Fitting a nanobody to a SiaC family protein

How does a binder cover a patch of hydrophobic side chains while also satisfying the charges and backbone groups around it? That is the problem posed by this site on a SiaC family regulatory phosphoprotein domain-containing protein from Cytophagales, where a nonpolar strand and its polar loops lie beside a helix that mixes greasy and acidic residues. Every structure and binding outcome here is predicted, not measured.

The target: MKSLLIESTPYTPKVWLDTKTNIFEISGESYSDDTVAFFEPIMEWLQEFLTKNTQPIEFNFCMNYLNTGTSKRFVMIISILEDYYKSSKVWTEVNWFVHTDDADIMTIGEDFQEYFETIPINIKFIRE

The starting nanobody: EVQLVESGGGLVQAGGSLRLSCVASGITVEKAALAWYRQPPGNERDWVATIVQEVTAYADSVKGRFTVSRDNAKNTLYLQMNSLEPEDTATYYCWDFAHEIWGQGTLVTVSS

In silico complex, binder last:
């Protein structure tokens, strides 16, 4: 399956789902009011990819800012990954990257850890 | 300057087909994340379809009937609408996520 690359913009994040390495990234800033329209093709890509995948997945979130709509989409993305992890037994992990002084981003990561009981969600700190 | 110009709307009977065009300038359609929206008379604007690279997604109400595509040589986004229903009557807009701009819209009226 072909890798998916969406370059970042002032309003939407970078999305790099690299099937050569199974290291997936969503990074940058997400301000768009209609997050369904932006993230739906990404989630459909992910669901199709997971029907074929047998290799471990590392899914990295490196956000500087995200709105409430984006965090709802992230819950859905992580739910898809957690269901896959539970059903396939293929190692699947989420890394939530935080600048050490960003309390808002940190709190979102901690909320995801509390909400998702099975998939590993690792909070990782970014050095300068 | 980024501009989006929609065209191809009109009056069509139920069960008919139309193809809408969205000509872009100031961006490269091949690399852009683009969407079609529609606004039925007196209602809010609803998402119809998104295309990015070779990946597409559709609202449930149009899935199987509408196809989004692009012609990179003409820098144009298309919406092929088949099996049109009166509920598809709306002004159709294209949208560029990167610049958060709309086109002017093109009206589609589906008669019963």
């Amino acid at each position: 399956m072909k890798s998916l690359l969406i370059e970042s913009t002032p309003y939407t994040p970078k999305v790099w789902l690299d099937t050569k390495t199974n290291i997936f990234e969503i990074s940058g800033e997400s301000y768009s009011d209609d997050t369904v329209a932006f993230f739906e093709p990404i989630m459909e890509w992910l669901q199709e990819f997971l029907t074929k995948n047998t290799q471990p997945i590392e899914f990295n979130f490196c956000m500087n800012y995200l709105n409430t709509g984006t965090s709802k989409r992230f819950v859905m993305i992580i739910s898809i990954l957690e269901d896959y992890y539970k059903s396939s037994k293929v190692w699947t992990e989420v890394n939530w990257f935080v600048h050490t002084d960003d309390a808002d981003i940190m709190t979102i990561g901690e909320d995801f850890q509390e909400y998702f009981e099975t998939i590993p969600i690792n909070i990782k700190f970014i050095r300068e | 300057e980024v501009q989006l110009v929609e065209s191809g709307g009109g009056l069509v009977q139920a069960g008919g087909s139309l193809r809408l065009s969205c000509v872009a300038s100031g961006i490269t359609v091949e690399k852009a994340a683009l969407a079609w929206y529609r606004q039925p008379p007196g209602n809010e604007r609803d998402w119809v379809a998104t295309i990015v690279q070779e990946v597409t997604a559709y609202a449930d109400s149009v899935k199987g009937r509408f196809t989004v595509s692009r012609d990179n040589a003409k820098n144009t986004l298309y919406l092929q609408m088949n099996s049109l229903e009166p509920e598809d009557t709306a002004t159709y807009y294209c949208w560029d996520f990167a610049h958060e701009i709309w086109g002017q819209g093109t009206l589609v009226t589906v008669s019963s």

Numbering runs sequentially along each chain, without an antibody scheme. Initially, the binder's CDR2 loop spans the target's strand (Leu4 to Ile6) and helix (around Ala37 and Pro41), while CDR3 meets target Thr9, Tyr11, Thr12, Ala37 and Phe38. Each candidate is made from the running best, beginning with this design.

The first candidate carries Ala33Ile in CDR1. Following this swap, the predicted complex is more stable. Alanine has no steady contact with the target, whereas isoleucine reaches target Ile6, probably filling a hydrophobic gap. Ile33 joins the running best.

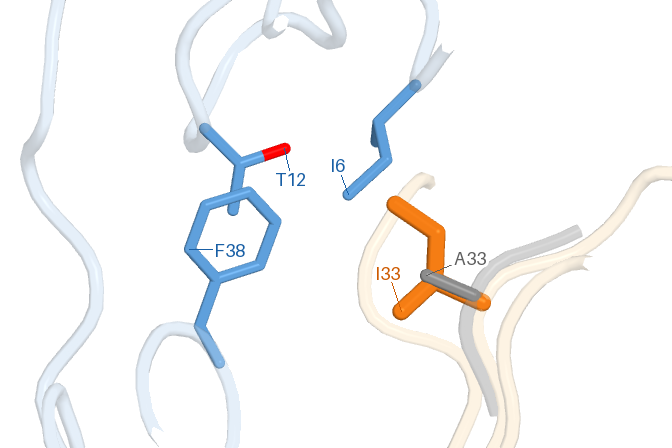
Ala33Ile, with the old side chain in gray, the new one in orange, and target Ile6, Thr12 and Phe38 in blue. Here and below, any dashes link polar atoms that lie close in one sampled model; the discussion ignores those that don't recur across predictions.

Gln53Phe, in CDR2, goes up against the running best, and the running best has a large predicted advantage. Glutamine hydrogen-bonds to the backbone of target Ser3 and Leu5 and rests on Leu4. Phenylalanine cannot form those bonds and only grazes the strand. The salt bridge from binder Glu54 to target Lys2 also disappears.

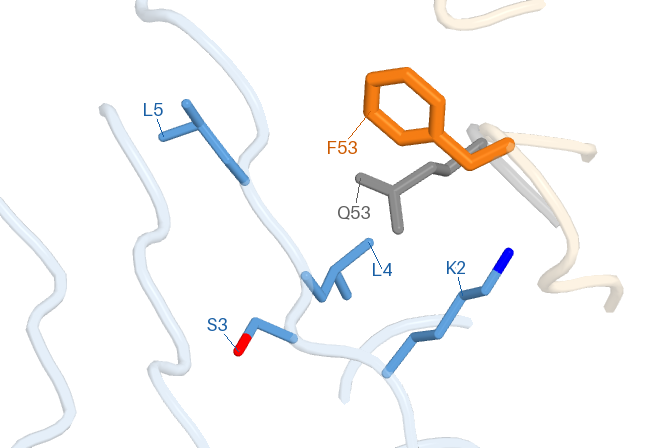
Gln53Phe beside target Lys2, Ser3, Leu4 and Leu5.

At the same position, Gln53Glu may render the binder far less potent, by the prediction. The binder shifts, and glutamate pairs with target Arg73 in place of the strand, while binder Val55 leaves target Pro41. Glutamate has glutamine's shape but no hydrogen-bond donor, which suggests that the amide matters here.

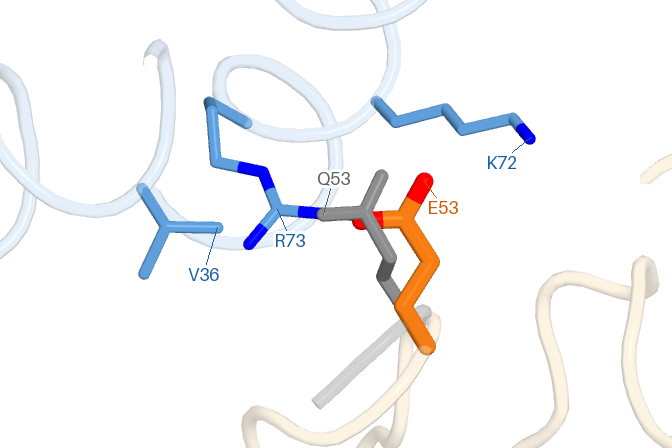
Gln53Glu with target Val36, Lys72 and Arg73, the old binder laid onto the new pose.

Thr50Tyr, also in CDR2, is expected to weaken binding greatly. Threonine hydrogen-bonds to the backbone of target Ala37 and sits against Pro41. With tyrosine, the binder cannot be placed reliably, perhaps because a ring is too large for a spot so close to the helix.

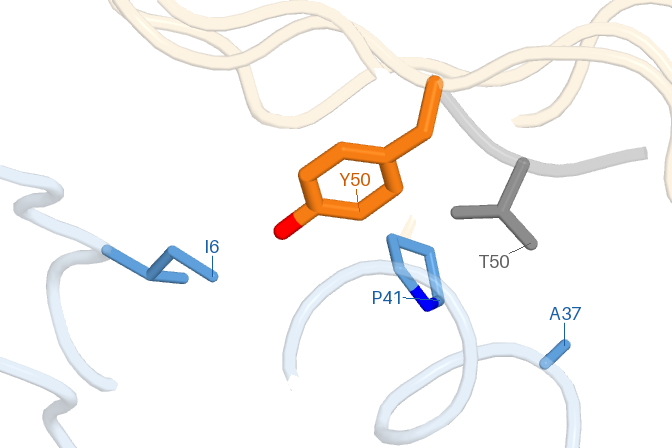
Thr50Tyr near target Ile6, Ala37 and Pro41.

The next candidate combines Ile33Tyr and Thr50Asp. According to the prediction, it binds far worse than the running best. No trustworthy arrangement emerges to replace the old contacts with target Ile6, Ala37 and Pro41. Bulk at position 33, a negative charge near an acidic helix, or both could be responsible.

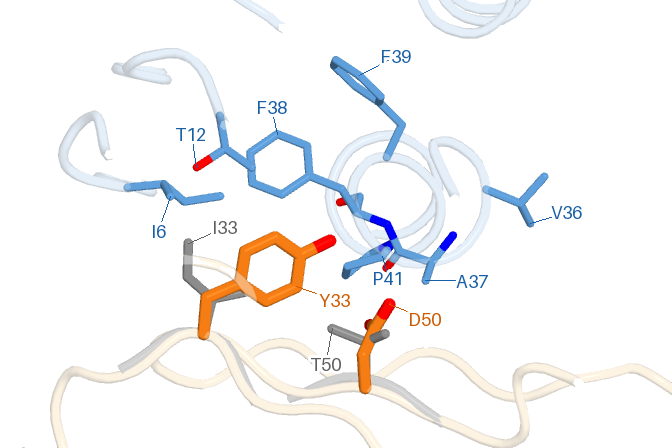
Ile33Tyr and Thr50Asp laid onto the earlier pose, near target Ile6, Ala37, Phe38 and Pro41.

Following Phe97Lys in CDR3, the modelled complex is much less stable. Phenylalanine lies against target Ala37 and Phe38. Lysine keeps Phe38 and touches Thr12, but gives up Ala37 and probably pays a price for bringing a charge onto a nonpolar surface.

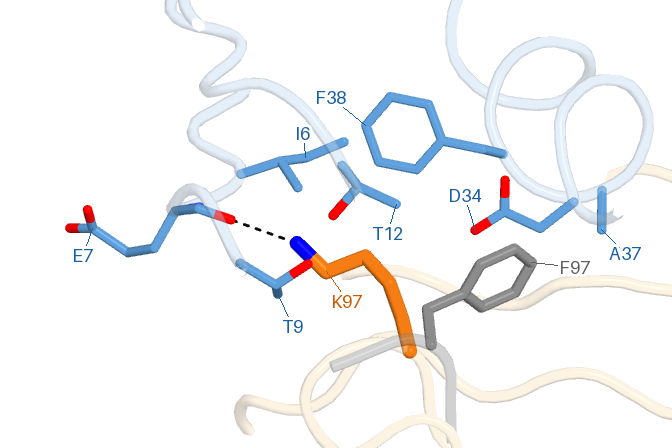
Phe97Lys among target residues including Thr12, Ala37 and Phe38.

Between Ile33Trp and the running best, computed binding strongly favors the running best. Tryptophan keeps the contact with target Ile6 and adds Phe38, and binder Glu54 gains packing against target Lys2. These contacts do not explain the loss, though the large ring may crowd the interface.

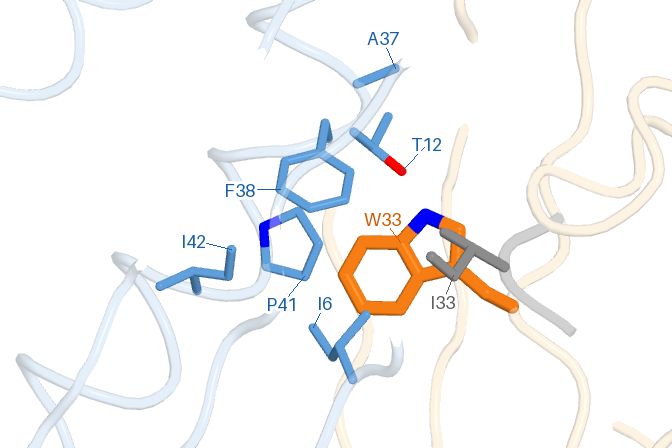
Ile33Trp with target Ile6, Phe38 and neighboring residues.

Together, Thr50Val and the CDR3 swap Ala98Asn may leave the binder much less potent in the model. Valine still touches target Pro41 but lacks the hydroxyl that bonds to the Ala37 backbone. Asparagine meets target Thr9 just as alanine does, and the overall pose moves. The missing hydrogen bond is a plausible cause, but neither swap is tested alone.

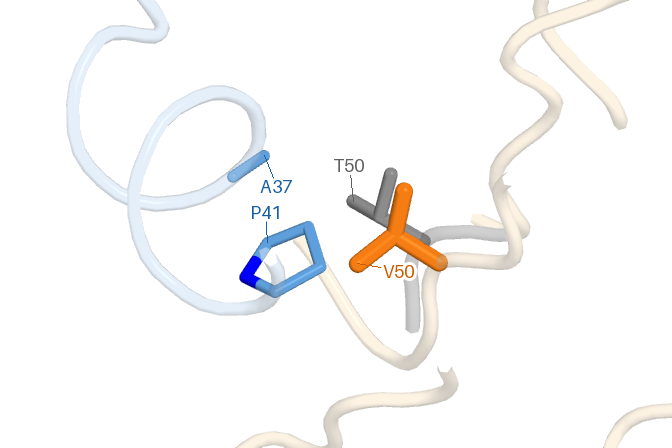
Thr50Val beside target Ala37 and Pro41.

Ala98Gln is expected to leave binding about as it is. Both side chains rest on target Thr9, and the longer one finds no new partner for its amide. The running best keeps its alanine.

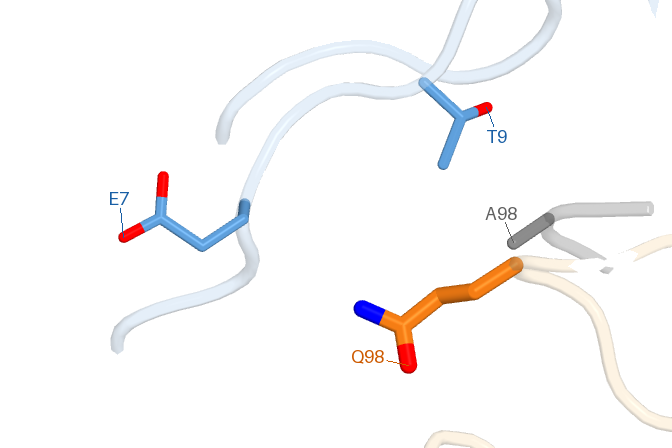
Ala98Gln near target Glu7 and Thr9.

Farther along CDR3, the Glu100Pro variant is predicted to bind better than the running best. Both residues lean on target Tyr11, so the contacts offer no explanation. Proline may stiffen the loop, or shedding a negative charge may help near an acidic site. Pro100 is carried forward with Ile33.

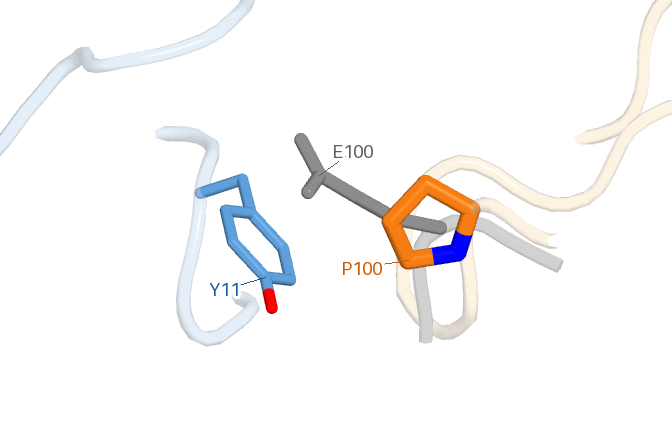
Glu100Pro next to target Tyr11.

Following Thr50Leu, the computed complex is far less stable. The binder has no dependable placement once threonine's contacts with target Ala37 and Pro41 are taken away. Leucine is larger and has no hydroxyl, which fits the idea that this position needs a small, neutral hydrogen-bond donor.

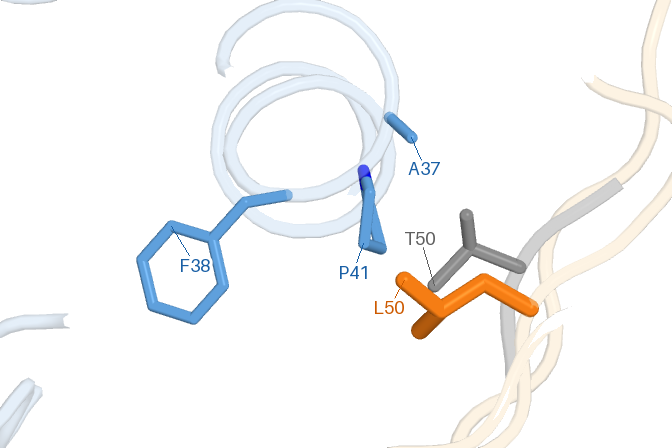
Thr50Leu with target Ala37, Phe38 and Pro41.

Phe97Leu plus Ala98Gln, set against the running best, gives a predicted advantage to the variant. Leucine keeps phenylalanine's contacts with target Ala37 and Phe38 and trades Thr12 for Asp34. Gln98 still touches target Thr9, but now also packs against Thr12 and hydrogen-bonds to both Thr12 and the Glu7 backbone.

Elsewhere, binder Trp95 gains a hydrogen bond to target Asp34, and binder Thr50 and Val52 add packing on target Ala37 and Leu4, respectively. Binder Tyr37 stops packing against Asp34, and Pro100 leaves target Tyr11. Since Ala98Gln alone ties in an earlier background, the smaller leucine may be making room for glutamine, but Phe97Leu is not tested separately. Both swaps enter the running best.

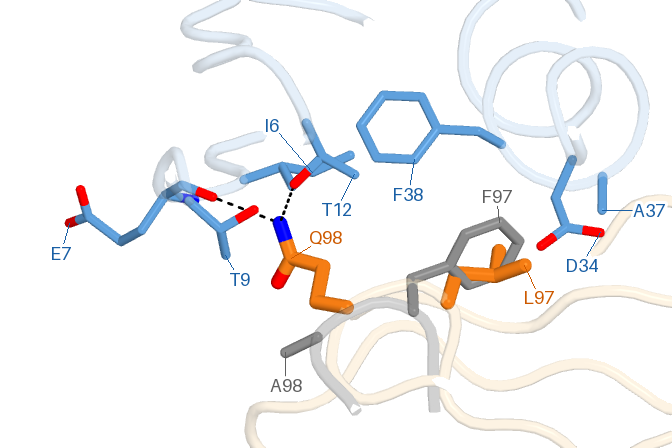
Phe97Leu and Ala98Gln with target Glu7, Thr9, Thr12, Asp34, Ala37 and Phe38.

Ala35Pro, in CDR1, may make the binder less potent, going by the model. Proline presses on target Ala37, which alanine only brushes, but binder Thr50 and Leu97 lose their packing on that residue, and Val52 loses target Leu4. The new contact seems to come at its neighbors' expense.

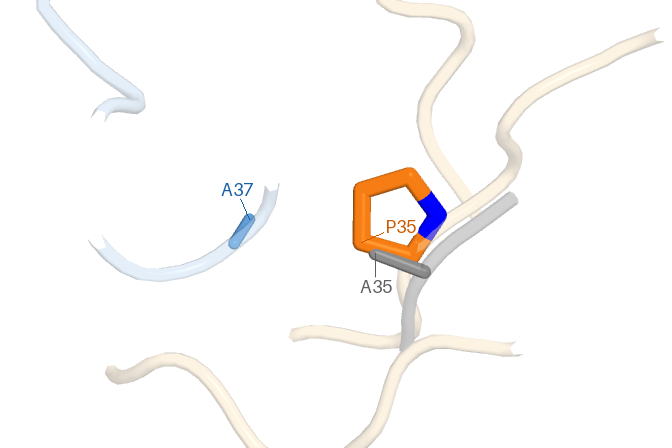
Ala35Pro beside target Ala37.

Thr56Val, in CDR2, is expected to make little difference to binding. Either residue only skims target Glu44, so exchanging a hydroxyl for a methyl group probably changes little at the interface. Thr56 stays.

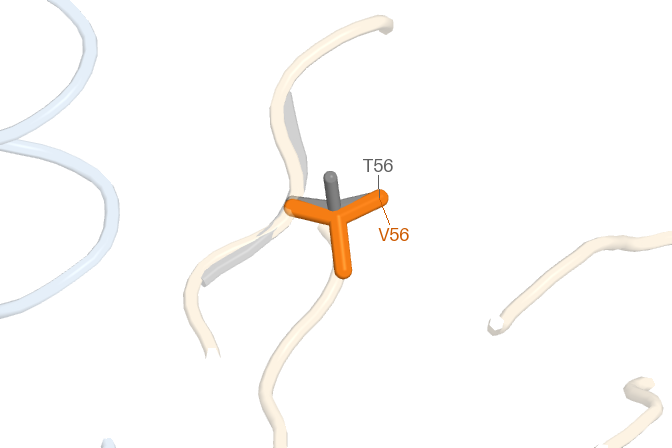
Thr56Val, with no target residue close enough to draw.

A candidate with Ile33Glu and Gln53Phe binds far worse than the running best, according to the prediction. Ile33 now rests on target Phe38, and glutamate puts a charge against that same ring. Phe53 again forfeits the backbone bonds to target Ser3 and Leu5. Gln53Phe alone already brings a large predicted loss, so glutamate's share is unclear.

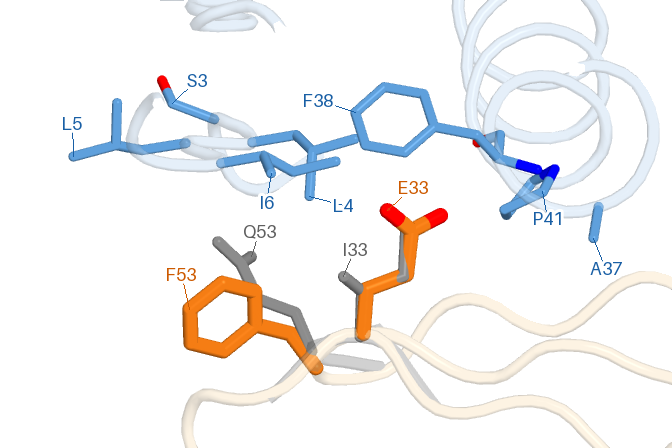
Ile33Glu and Gln53Phe with target Ser3 through Ile6, Ala37, Phe38 and Pro41.

Following Val52Tyr in CDR2, the predicted complex is much less stable. Valine bridges target Leu4 and Ile6 on the strand and Pro41 on the helix. Tyrosine leaves Pro41, lies along the strand and hydrogen-bonds to the Leu5 backbone, while binder Gln53 loses its hold on Ser3, Leu4 and Leu5. The ring appears to displace a more useful neighbor.

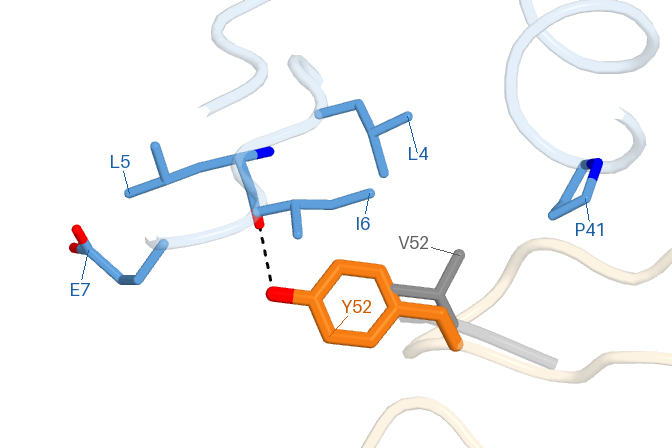
Val52Tyr with target Leu4 through Glu7 and Pro41.

For Leu97Gln versus the running best, the computed advantage lies heavily with the running best. Glutamine touches target Thr12 and Phe38 but drops Asp34 and Ala37. The hydrogen bonds from binder Trp95 to Asp34 and from binder Gln98 to Thr12 vanish, although Tyr37 regains its packing on Asp34. As with lysine, a polar tip seems ill suited here.

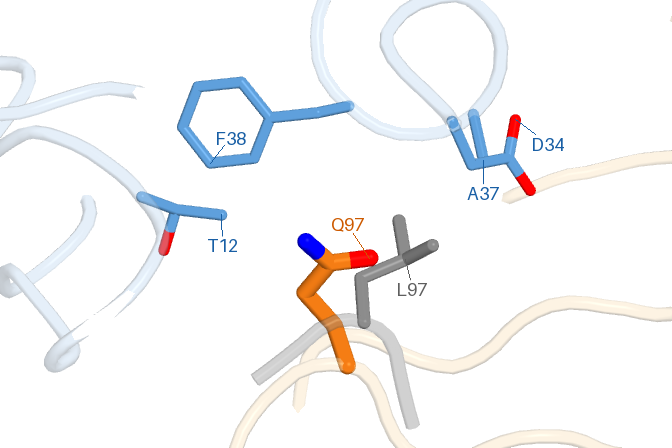
Leu97Gln among target Thr12, Asp34, Ala37 and Phe38.

Ala57Lys, in CDR2, may render the binder far less potent, as modelled. Alanine sits against target Glu40 and Pro41. Lysine might seem a natural partner for Glu40, but it makes no lasting contact, the binder shifts, and the salt bridge from binder Glu54 to target Lys2 breaks. There is probably too little room for a long side chain.

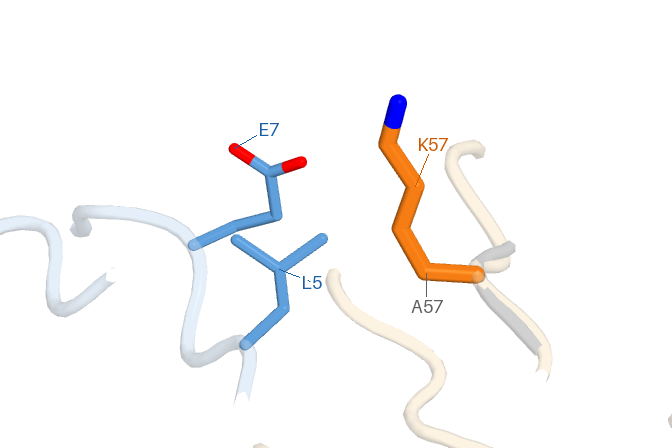
Ala57Lys with target Leu5 and Glu7, the old binder laid onto the new pose.

The best design overall carries Ala33Ile, Phe97Leu, Ala98Gln and Glu100Pro. It is predicted to bind far better than the starting nanobody, with a confidently modelled interface.

Its sequence: EVQLVESGGGLVQAGGSLRLSCVASGITVEKAILAWYRQPPGNERDWVATIVQEVTAYADSVKGRFTVSRDNAKNTLYLQMNSLEPEDTATYYCWDLQHPIWGQGTLVTVSS

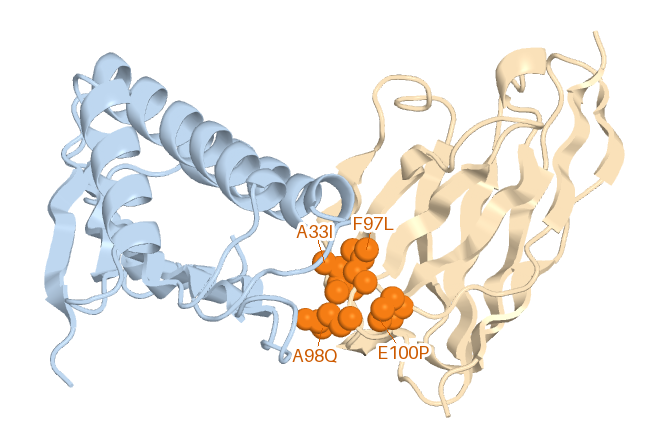
The whole final complex, with the target in pale blue, the binder in pale orange and the changed side chains as orange spheres.

On this target, the predictions favor modest aliphatic side chains over the hydrophobic patch: binder Ile33 on target Phe38, Leu97 on Ala37 and Phe38, and Val52 between strand and helix. Around them, they favor neutral groups that bond to the target's backbone, with binder Thr50 reaching Ala37, Gln53 reaching Ser3 and Leu5, and Gln98, in company with Leu97, reaching Glu7. Proline is favored at binder position 100, though it ends with no steady contact.

The remaining support comes from binder Tyr37 and Trp95 bonding to target Asp34, Glu54 pairing with target Lys2, and binder Trp47, Val55 and a small Ala57 lying along the helix. The predictions argue against large rings at binder positions 33, 50, 52 and 53, polar or charged tips at 97, lysine at 57 and proline at 35, and against giving up the backbone hydrogen bonds of Thr50 and Gln53 for extra bulk.